Designing a minibinder against an SgcJ/EcaC family oxidoreductase

The starting design was a 79-residue minibinder directed at an SgcJ/EcaC family oxidoreductase from Alteromonadales. All structures and outcomes here were predicted by computer, and none was tested experimentally.

Target sequence: MSQQEVQAKLERWASAFADLTTANICALYDDNASLWGTVSSRKRDSPELIKDYFSQIFTFEDRQVQINSSDIRIFGNVAICNGLYTLHWNKDGKTLTTSARFSIVYRKQNRGWLIVEHHSSAVPTEL

Starting design: SLLEKAEKKALKEFAKVYKKYEAKGYKVKSAYPLPVKMDGKDYYMFMFKLAPDKAKKAKDIIDEDREFIFIFIDKADLN

Computed backbone of the complex, before any changes:
């Protein structure tokens, strides 16, 4: 039940990444959520800051995210989702991909599971 | 490092493009390198965020009228 519900929310996030507007993806975040996005050095810890982050991302075209792996651990009304995803995007005719590592913390409330913390960082290319 | 070499190249290219934005009153607000793959090749994509200087309120955390300049540096060109 909870595992399937959280998996569905992760898939919803992936689907919303491809939307025309930021409304659906922003709605997945709790009002007190924070985001460390792949393409920003700044913590986004308010609805306005999270919307700003995605408005930057949504200037890229043909956006898709492919979930390469995910692991979901349930701790009562909190869930931790870790994994890898590949970001696909287009800018000025250039088709780009970025491999990233993610950790998403969900909390279940009256509105269902919402993201309360999301960290995404590019996979290092050299070590 | 490769990133440091890429930064130098990106800033040199950025300076050429920045002139017209500087003349319009834009300032650089941030610069962020992102490793990307394009056409099977590895690049650093430098995203420069520009915006006009505005009121210096302590709560001004969202840059209005922002513009982005993207500079792509092929990792193969760093040696």
């Amino acid at each position: 039940m909870s595992q399937q519900e959280v998996q569905a929310k992760l898939e919803r996030w992936a689907s919303a990444f491809a939307d025309l507007t930021t409304a659906n993806i922003c709605a997945l975040y709790d009002d007190n959520a924070s985001l460390w996005g792949t393409v920003s050095s700044r913590k986004r810890d308010s609805p306005e800051l999270i919307k700003d982050y995605f408005s930057q991302i949504f200037t890229f075209e043909d956006r898709q995210v492919q979930i390469n792996s995910s692991d979901i651990r349930i701790f009562g009304n909190v869930a931790i989702c870790n994994g890898l995803y590949t970001l696909h995007w287009n800018k000025d005719g250039k088709t780009l991909t970025t491999s990233a590592r993610f950790s998403i913390v969900y909390r279940k409330q009256n509105r269902g599971w919402l993201i309360v913390e999301h960290h995404s960082s590019a996979v290092p290319t050299e070590l | 490092s490769l990133l440091e070499k890429a930064e130098k190249k990106a800033l040199k290219e950025f300076a050429k493009v920045y002139k017209k934005y500087e003349a319009k009153g834009y300032k650089v607000k941030s610069a962020y390198p992102l490793p990307v793959k394009m056409d099977g090749k590895d690049y650093y994509m430098f995203m420069f965020k520009l915006a006009p200087d505005k009121a210096k309120k302590a709560k001004d955390i969202i840059d209005e009228d922002r513009e982005f300049i993207f500079i792509f540096i092929d990792k193969a060109d760093l040696n």

The binder met the target through three strands and nearby loops. Its first strand formed a backbone hydrogen bond from Lys37 to the target's Thr97 and reached the target loop spanning Thr38 to Ser41. Phenylalanines on its third strand faced the target's Gln56, Phe60, Lys91, Lys94 and Leu96, while a binder loop lay along the target helix bearing Leu49 and Asp52.

1. The first candidate combined Tyr32 to Met with Lys37 to Asn, both on the first strand, and was expected to leave affinity about the same. Methionine kept contact with the target's Ser40 and Ser41 but lost tyrosine's hydrogen bond to the Thr38 backbone. Asparagine preserved the backbone bond to the target's Thr97. Neither replacement was kept.

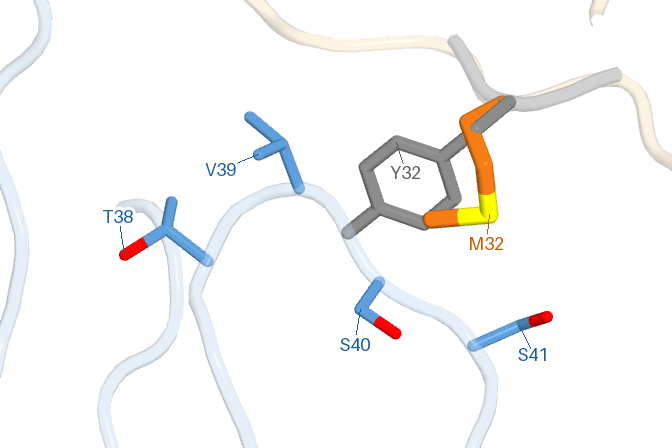
Tyr32 to Met beside target residues Thr38 to Ser41, with the old side chain gray, the new one orange and the target blue. Here and below, any dashes link polar atoms that lie close in one sampled model; a bond that most other predictions lack is treated as absent in the text.

2. Tyr32 to Ile was expected to enhance affinity and became the best design so far. Isoleucine rested against the target's Val39 and Ser40, and the binder's Met45 gained contact with the target's Leu96. The hydrogen bond to the target's Thr38 was apparently dispensable. Branched side chains suit strands, although the contacts did not clearly explain the gain.

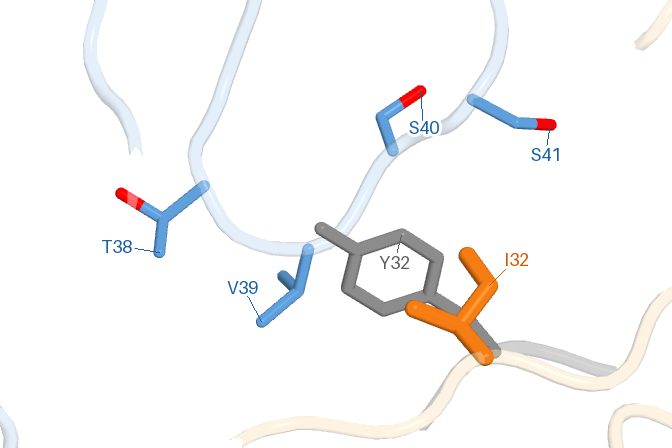
Tyr32 to Ile with the target's Thr38, Val39, Ser40 and Ser41.

3. Phe72 to Met, on the third strand, made little difference to predicted affinity and was set aside. The ring had lain against the target's Lys94 and Leu96, whereas methionine only grazed Leu96, suggesting that this packing contributed little.

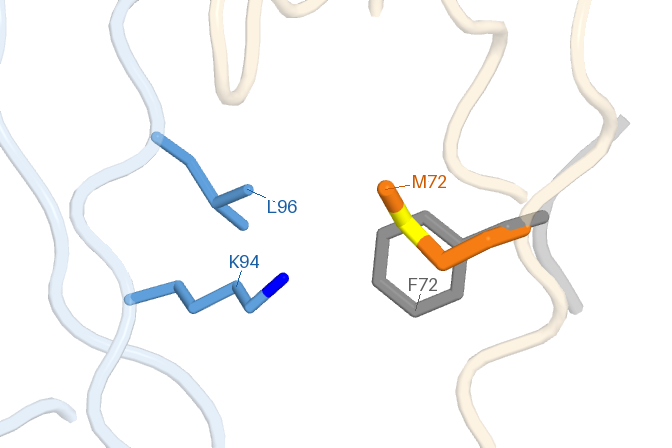
Phe72 to Met near the target's Lys94 and Leu96.

4. The loop replacement Ile62 to Lys was expected to reduce affinity sharply and was rejected. Isoleucine had nestled against the target's Glu48, Leu49 and Asp52. Lysine made no lasting contact despite those acids, and the neighbouring binder residue Ile61 lost its packing too. A compact hydrophobic side chain probably held this loop against the helix.

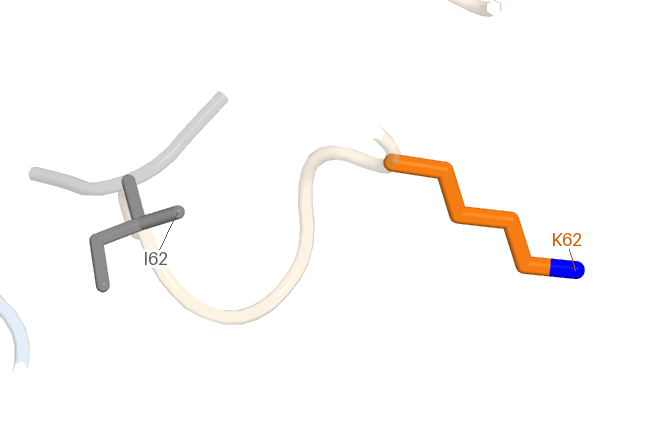
Ile62 to Lys, with the old binder overlaid on the new pose and no target residue near enough to show.

5. Lys49 to Glu on the second strand, paired with Phe68 to Glu on the third, was expected to reduce affinity, and both were dropped. The first removed a like-charge encounter with the target's Arg44 but only brushed Arg42. The second added a hydrogen bond to the target's Gln56. Losing the aromatic ring may have outweighed these changes, but neither replacement was tested alone.

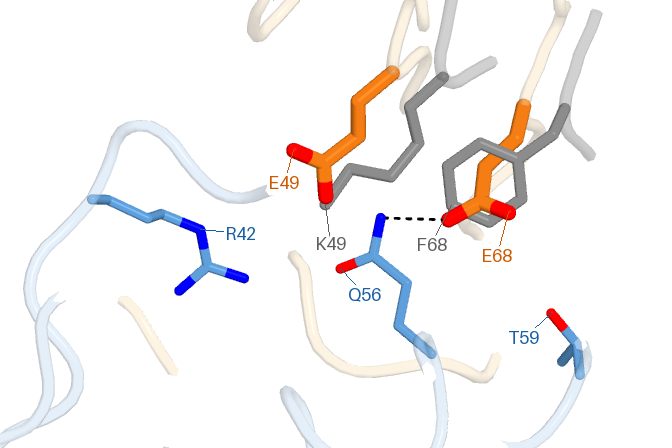
Lys49 to Glu and Phe68 to Glu with the target's Arg42, Gln56 and Thr59.

6. Enhanced affinity was predicted for Phe70 to Tyr, which became the best design so far. This third-strand ring still lay against the target's Phe60 and Lys91. A hydroxyl may suit these partly polar surroundings, though no new contact accounted for the improvement.

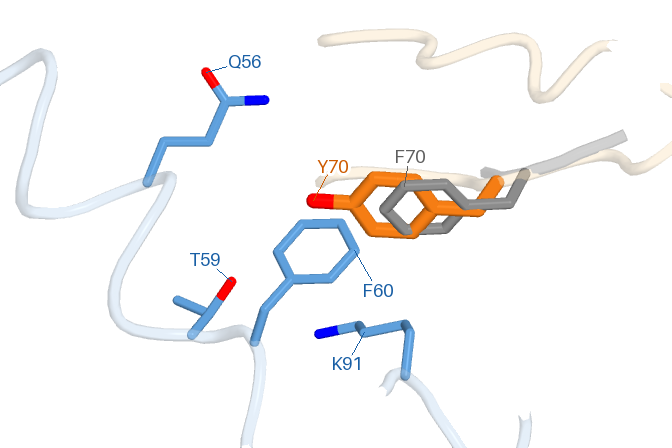
Phe70 to Tyr among the target's Gln56, Thr59, Phe60 and Lys91.

7. Ala31 to Ile, on the first strand, was expected to have essentially no effect on affinity and was not retained. Neither side chain engaged the target consistently, so the added bulk seemed to have nothing to grip.

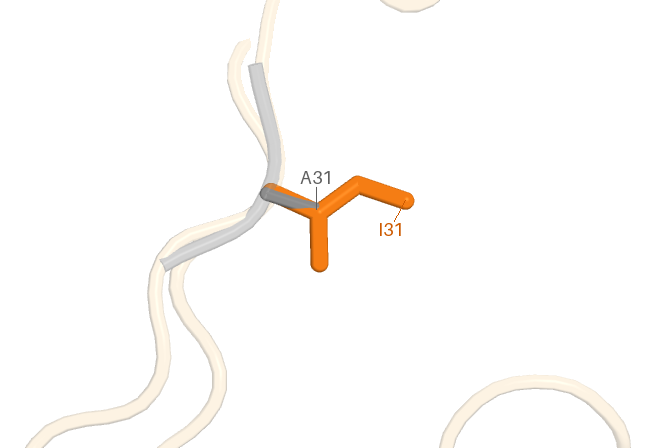
Ala31 to Ile, with no target residue close enough to appear.

8. The reversal Ile32 to Tyr left predicted affinity roughly level, and isoleucine stayed. Tyrosine regained its hydrogen bond to the target's Thr38 backbone and touched Val39 and Ser41 rather than Ser40. The binder's Tyr70 also bonded to the target's Gln56. Isoleucine's earlier advantage thus appeared to depend on the rest of the design.

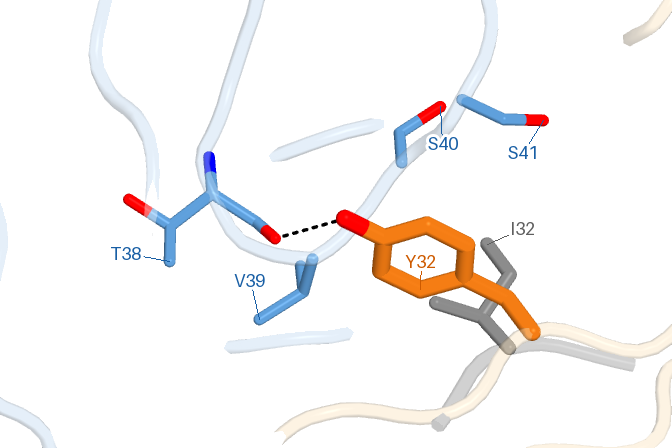
Ile32 to Tyr beside target residues Thr38 to Ser41.

9. Ile62 to Lys, now in the design carrying Tyr70, was again expected to reduce affinity greatly and was discarded. Contact with the target's Glu48, Leu49 and Asp52 vanished, as did the packing of the binder's Ile61. New contacts along the first strand evidently could not compensate.

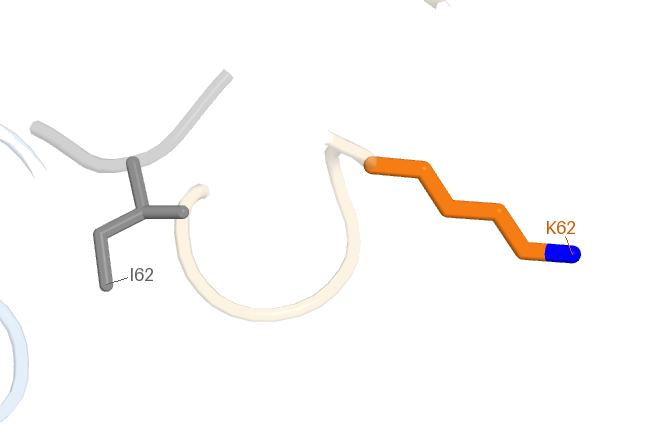
Ile62 to Lys, with the old binder superposed on the new pose and no target residue within drawing range.

10. With Ile61 to Tyr, expected affinity hardly moved, and the candidate was passed over. This loop position kept contact with the target's Arg42 and gained a hydrogen bond to it through the binder's backbone, but let go of the target's Leu49. The gain and loss may have cancelled.

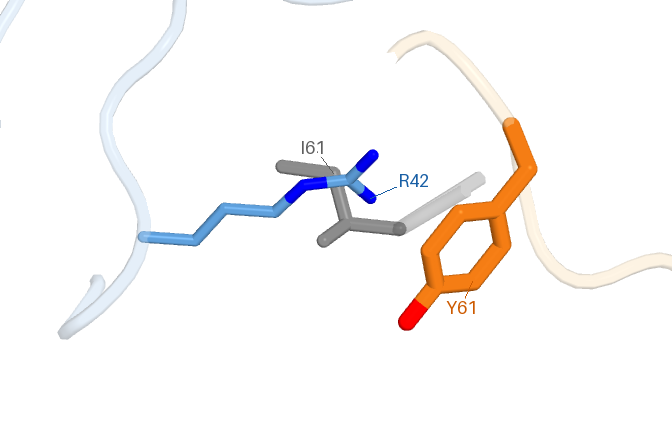
Ile61 to Tyr near the target's Arg42, with the old binder overlaid on the new pose.

11. A large reduction in affinity was expected from Leu34 to Ala, which was rejected. From the first strand, leucine had reached the target's Trp89 and Thr98. The alanine candidate could not be placed reliably, so its contacts were uncertain, but a methyl group was probably too small to fill that hydrophobic space.

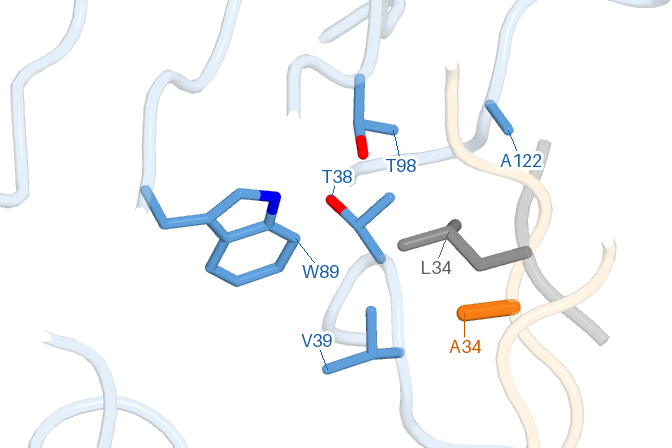
Leu34 to Ala with the target's Thr38, Val39, Trp89, Thr98 and Ala122.

12. Val36 to Phe, on the same strand, was expected to reduce affinity severely and was abandoned. Valine had only lightly touched the target's Leu96, Thr97 and Thr98. No trustworthy arrangement emerged with phenylalanine, perhaps because its ring crowded the place where binder and target strands met.

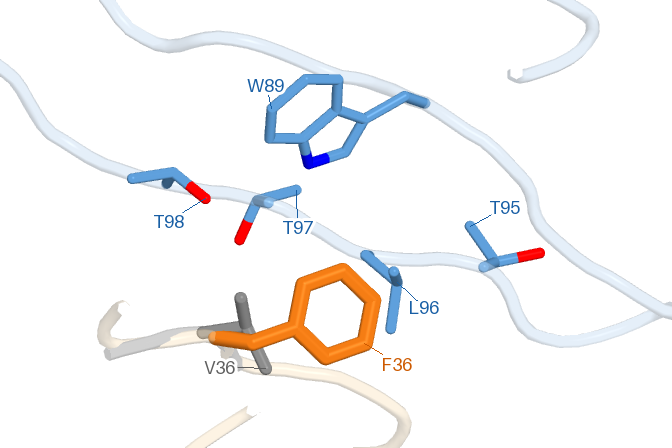
Val36 to Phe, overlaid on the earlier design's pose, with the target's Trp89 and Thr95 to Thr98.

13. Lys37 to Arg was predicted to leave affinity largely unchanged and was not adopted. The hydrogen bond to the target's Thr97 persisted, as it had with asparagine. Because it joined two backbones, the side chain probably mattered little.

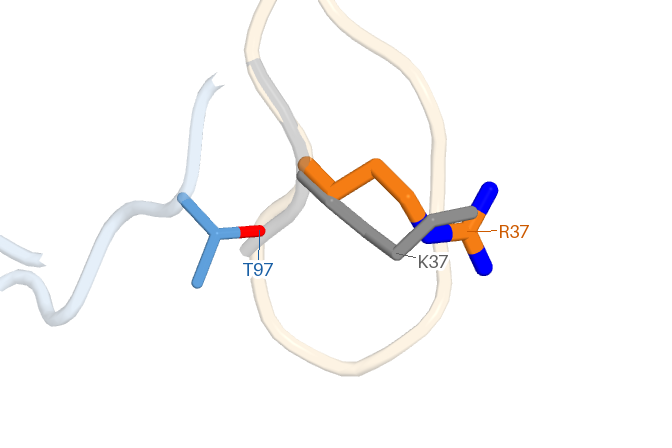
Lys37 to Arg opposite the target's Thr97.

14. Together, Ile61 to Arg and Phe72 to Tyr were expected to enhance affinity, and this candidate became the best design so far. Arginine kept contact with the target's Leu49 and formed a salt bridge with Asp45. Its backbone also bonded to the target's Arg42, despite their like charges. Tyr72 preserved the packing against the target's Lys94 and Leu96, and the binder's Tyr70 gained a hydrogen bond to the target's Gln56. The salt bridge was a plausible contributor, but credit could not be divided between the replacements.

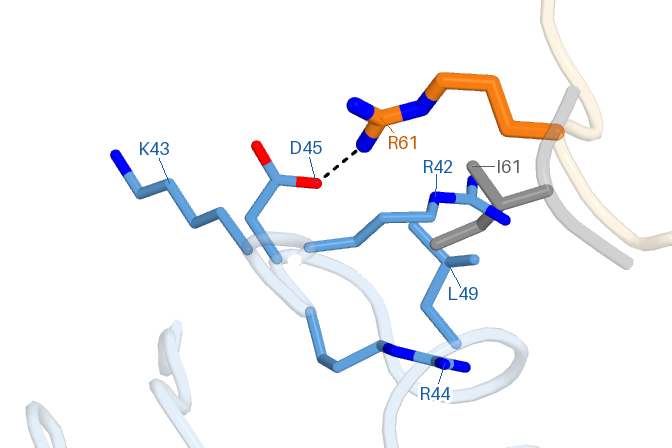
Ile61 to Arg with target residues Arg42 to Asp45 and Leu49.

15. Met47 to Arg, on the second strand, was expected to reduce affinity and was turned down. Methionine had leaned on the target's Val39. Arginine instead hydrogen-bonded to that residue's backbone and to the target's Gln56, which lost its bond to the binder's Tyr70. The new bonds may not have repaid the cost of burying a charge.

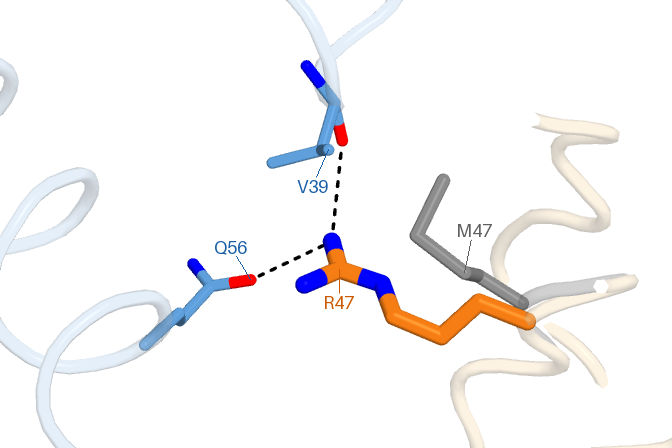
Met47 to Arg with the target's Val39 and Gln56.

16. Predicted affinity held about steady with Ser30 to Asn, on the first strand, so serine remained. Serine had no persistent partner and asparagine merely skimmed the target's Ser41, suggesting a peripheral position.

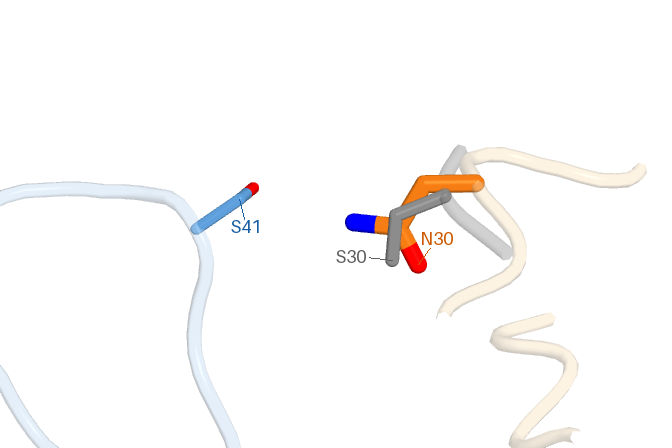
Ser30 to Asn near the target's Ser41.

17. Lys20 to Glu in the first helix, together with Lys59 to Asp in a loop, was expected to change affinity little, and neither was kept. Neither lysine had engaged the target steadily. Glu20 stayed clear, and Asp59 just reached the target's Leu49. The binder's Asp60 gained a salt bridge to the target's Arg42, but the loss of Tyr70's bond to the target's Gln56 may have offset it.

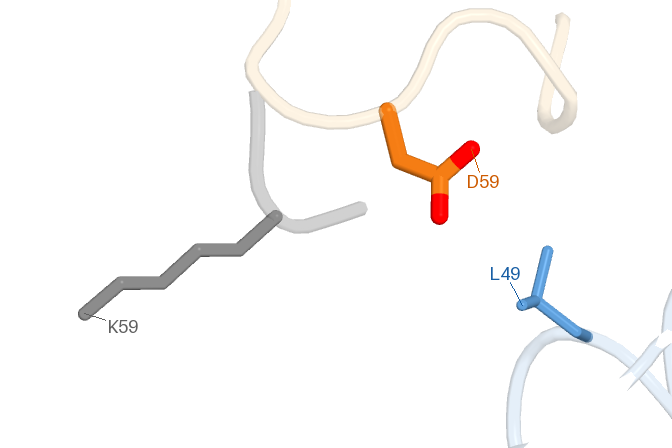
Lys59 to Asp near the target's Leu49, with the old binder overlaid on the new pose.

The best design overall was candidate 14, carrying Tyr32 to Ile, Ile61 to Arg, Phe70 to Tyr and Phe72 to Tyr. Its interface was modelled with confidence, and it was expected to have much greater affinity than the starting design.

Final design: SLLEKAEKKALKEFAKVYKKYEAKGYKVKSAIPLPVKMDGKDYYMFMFKLAPDKAKKAKDRIDEDREFIYIYIDKADLN

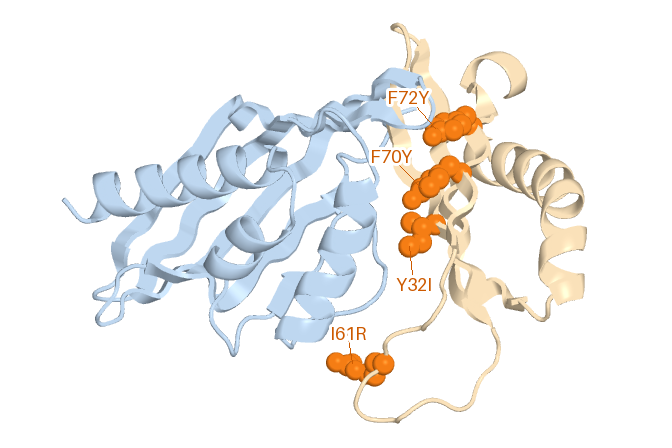
The final complex, with the target pale blue, the binder pale orange and side chains that differ from the start as orange spheres.

The predictions favored a binder built around close hydrophobic fits: Leu34 against the target's Trp89 and Thr98, Ile62 against the helix at Leu49, and Met47 against Val39. They also favored a small side chain at binder position 36, beside the backbone bond to the target's Thr97. Tyrosine suited position 70, facing the target's Phe60 and Lys91, while Arg61, reaching the target's Asp45, was favored in combination with Tyr72. Binder positions 30, 31 and 37 tolerated the alternatives tried, and position 32 accepted isoleucine or tyrosine. The changes to avoid were shrinking Leu34, giving position 36 a bulky ring, placing a positive charge at 47 or 62, and introducing glutamates at 49 and 68 together.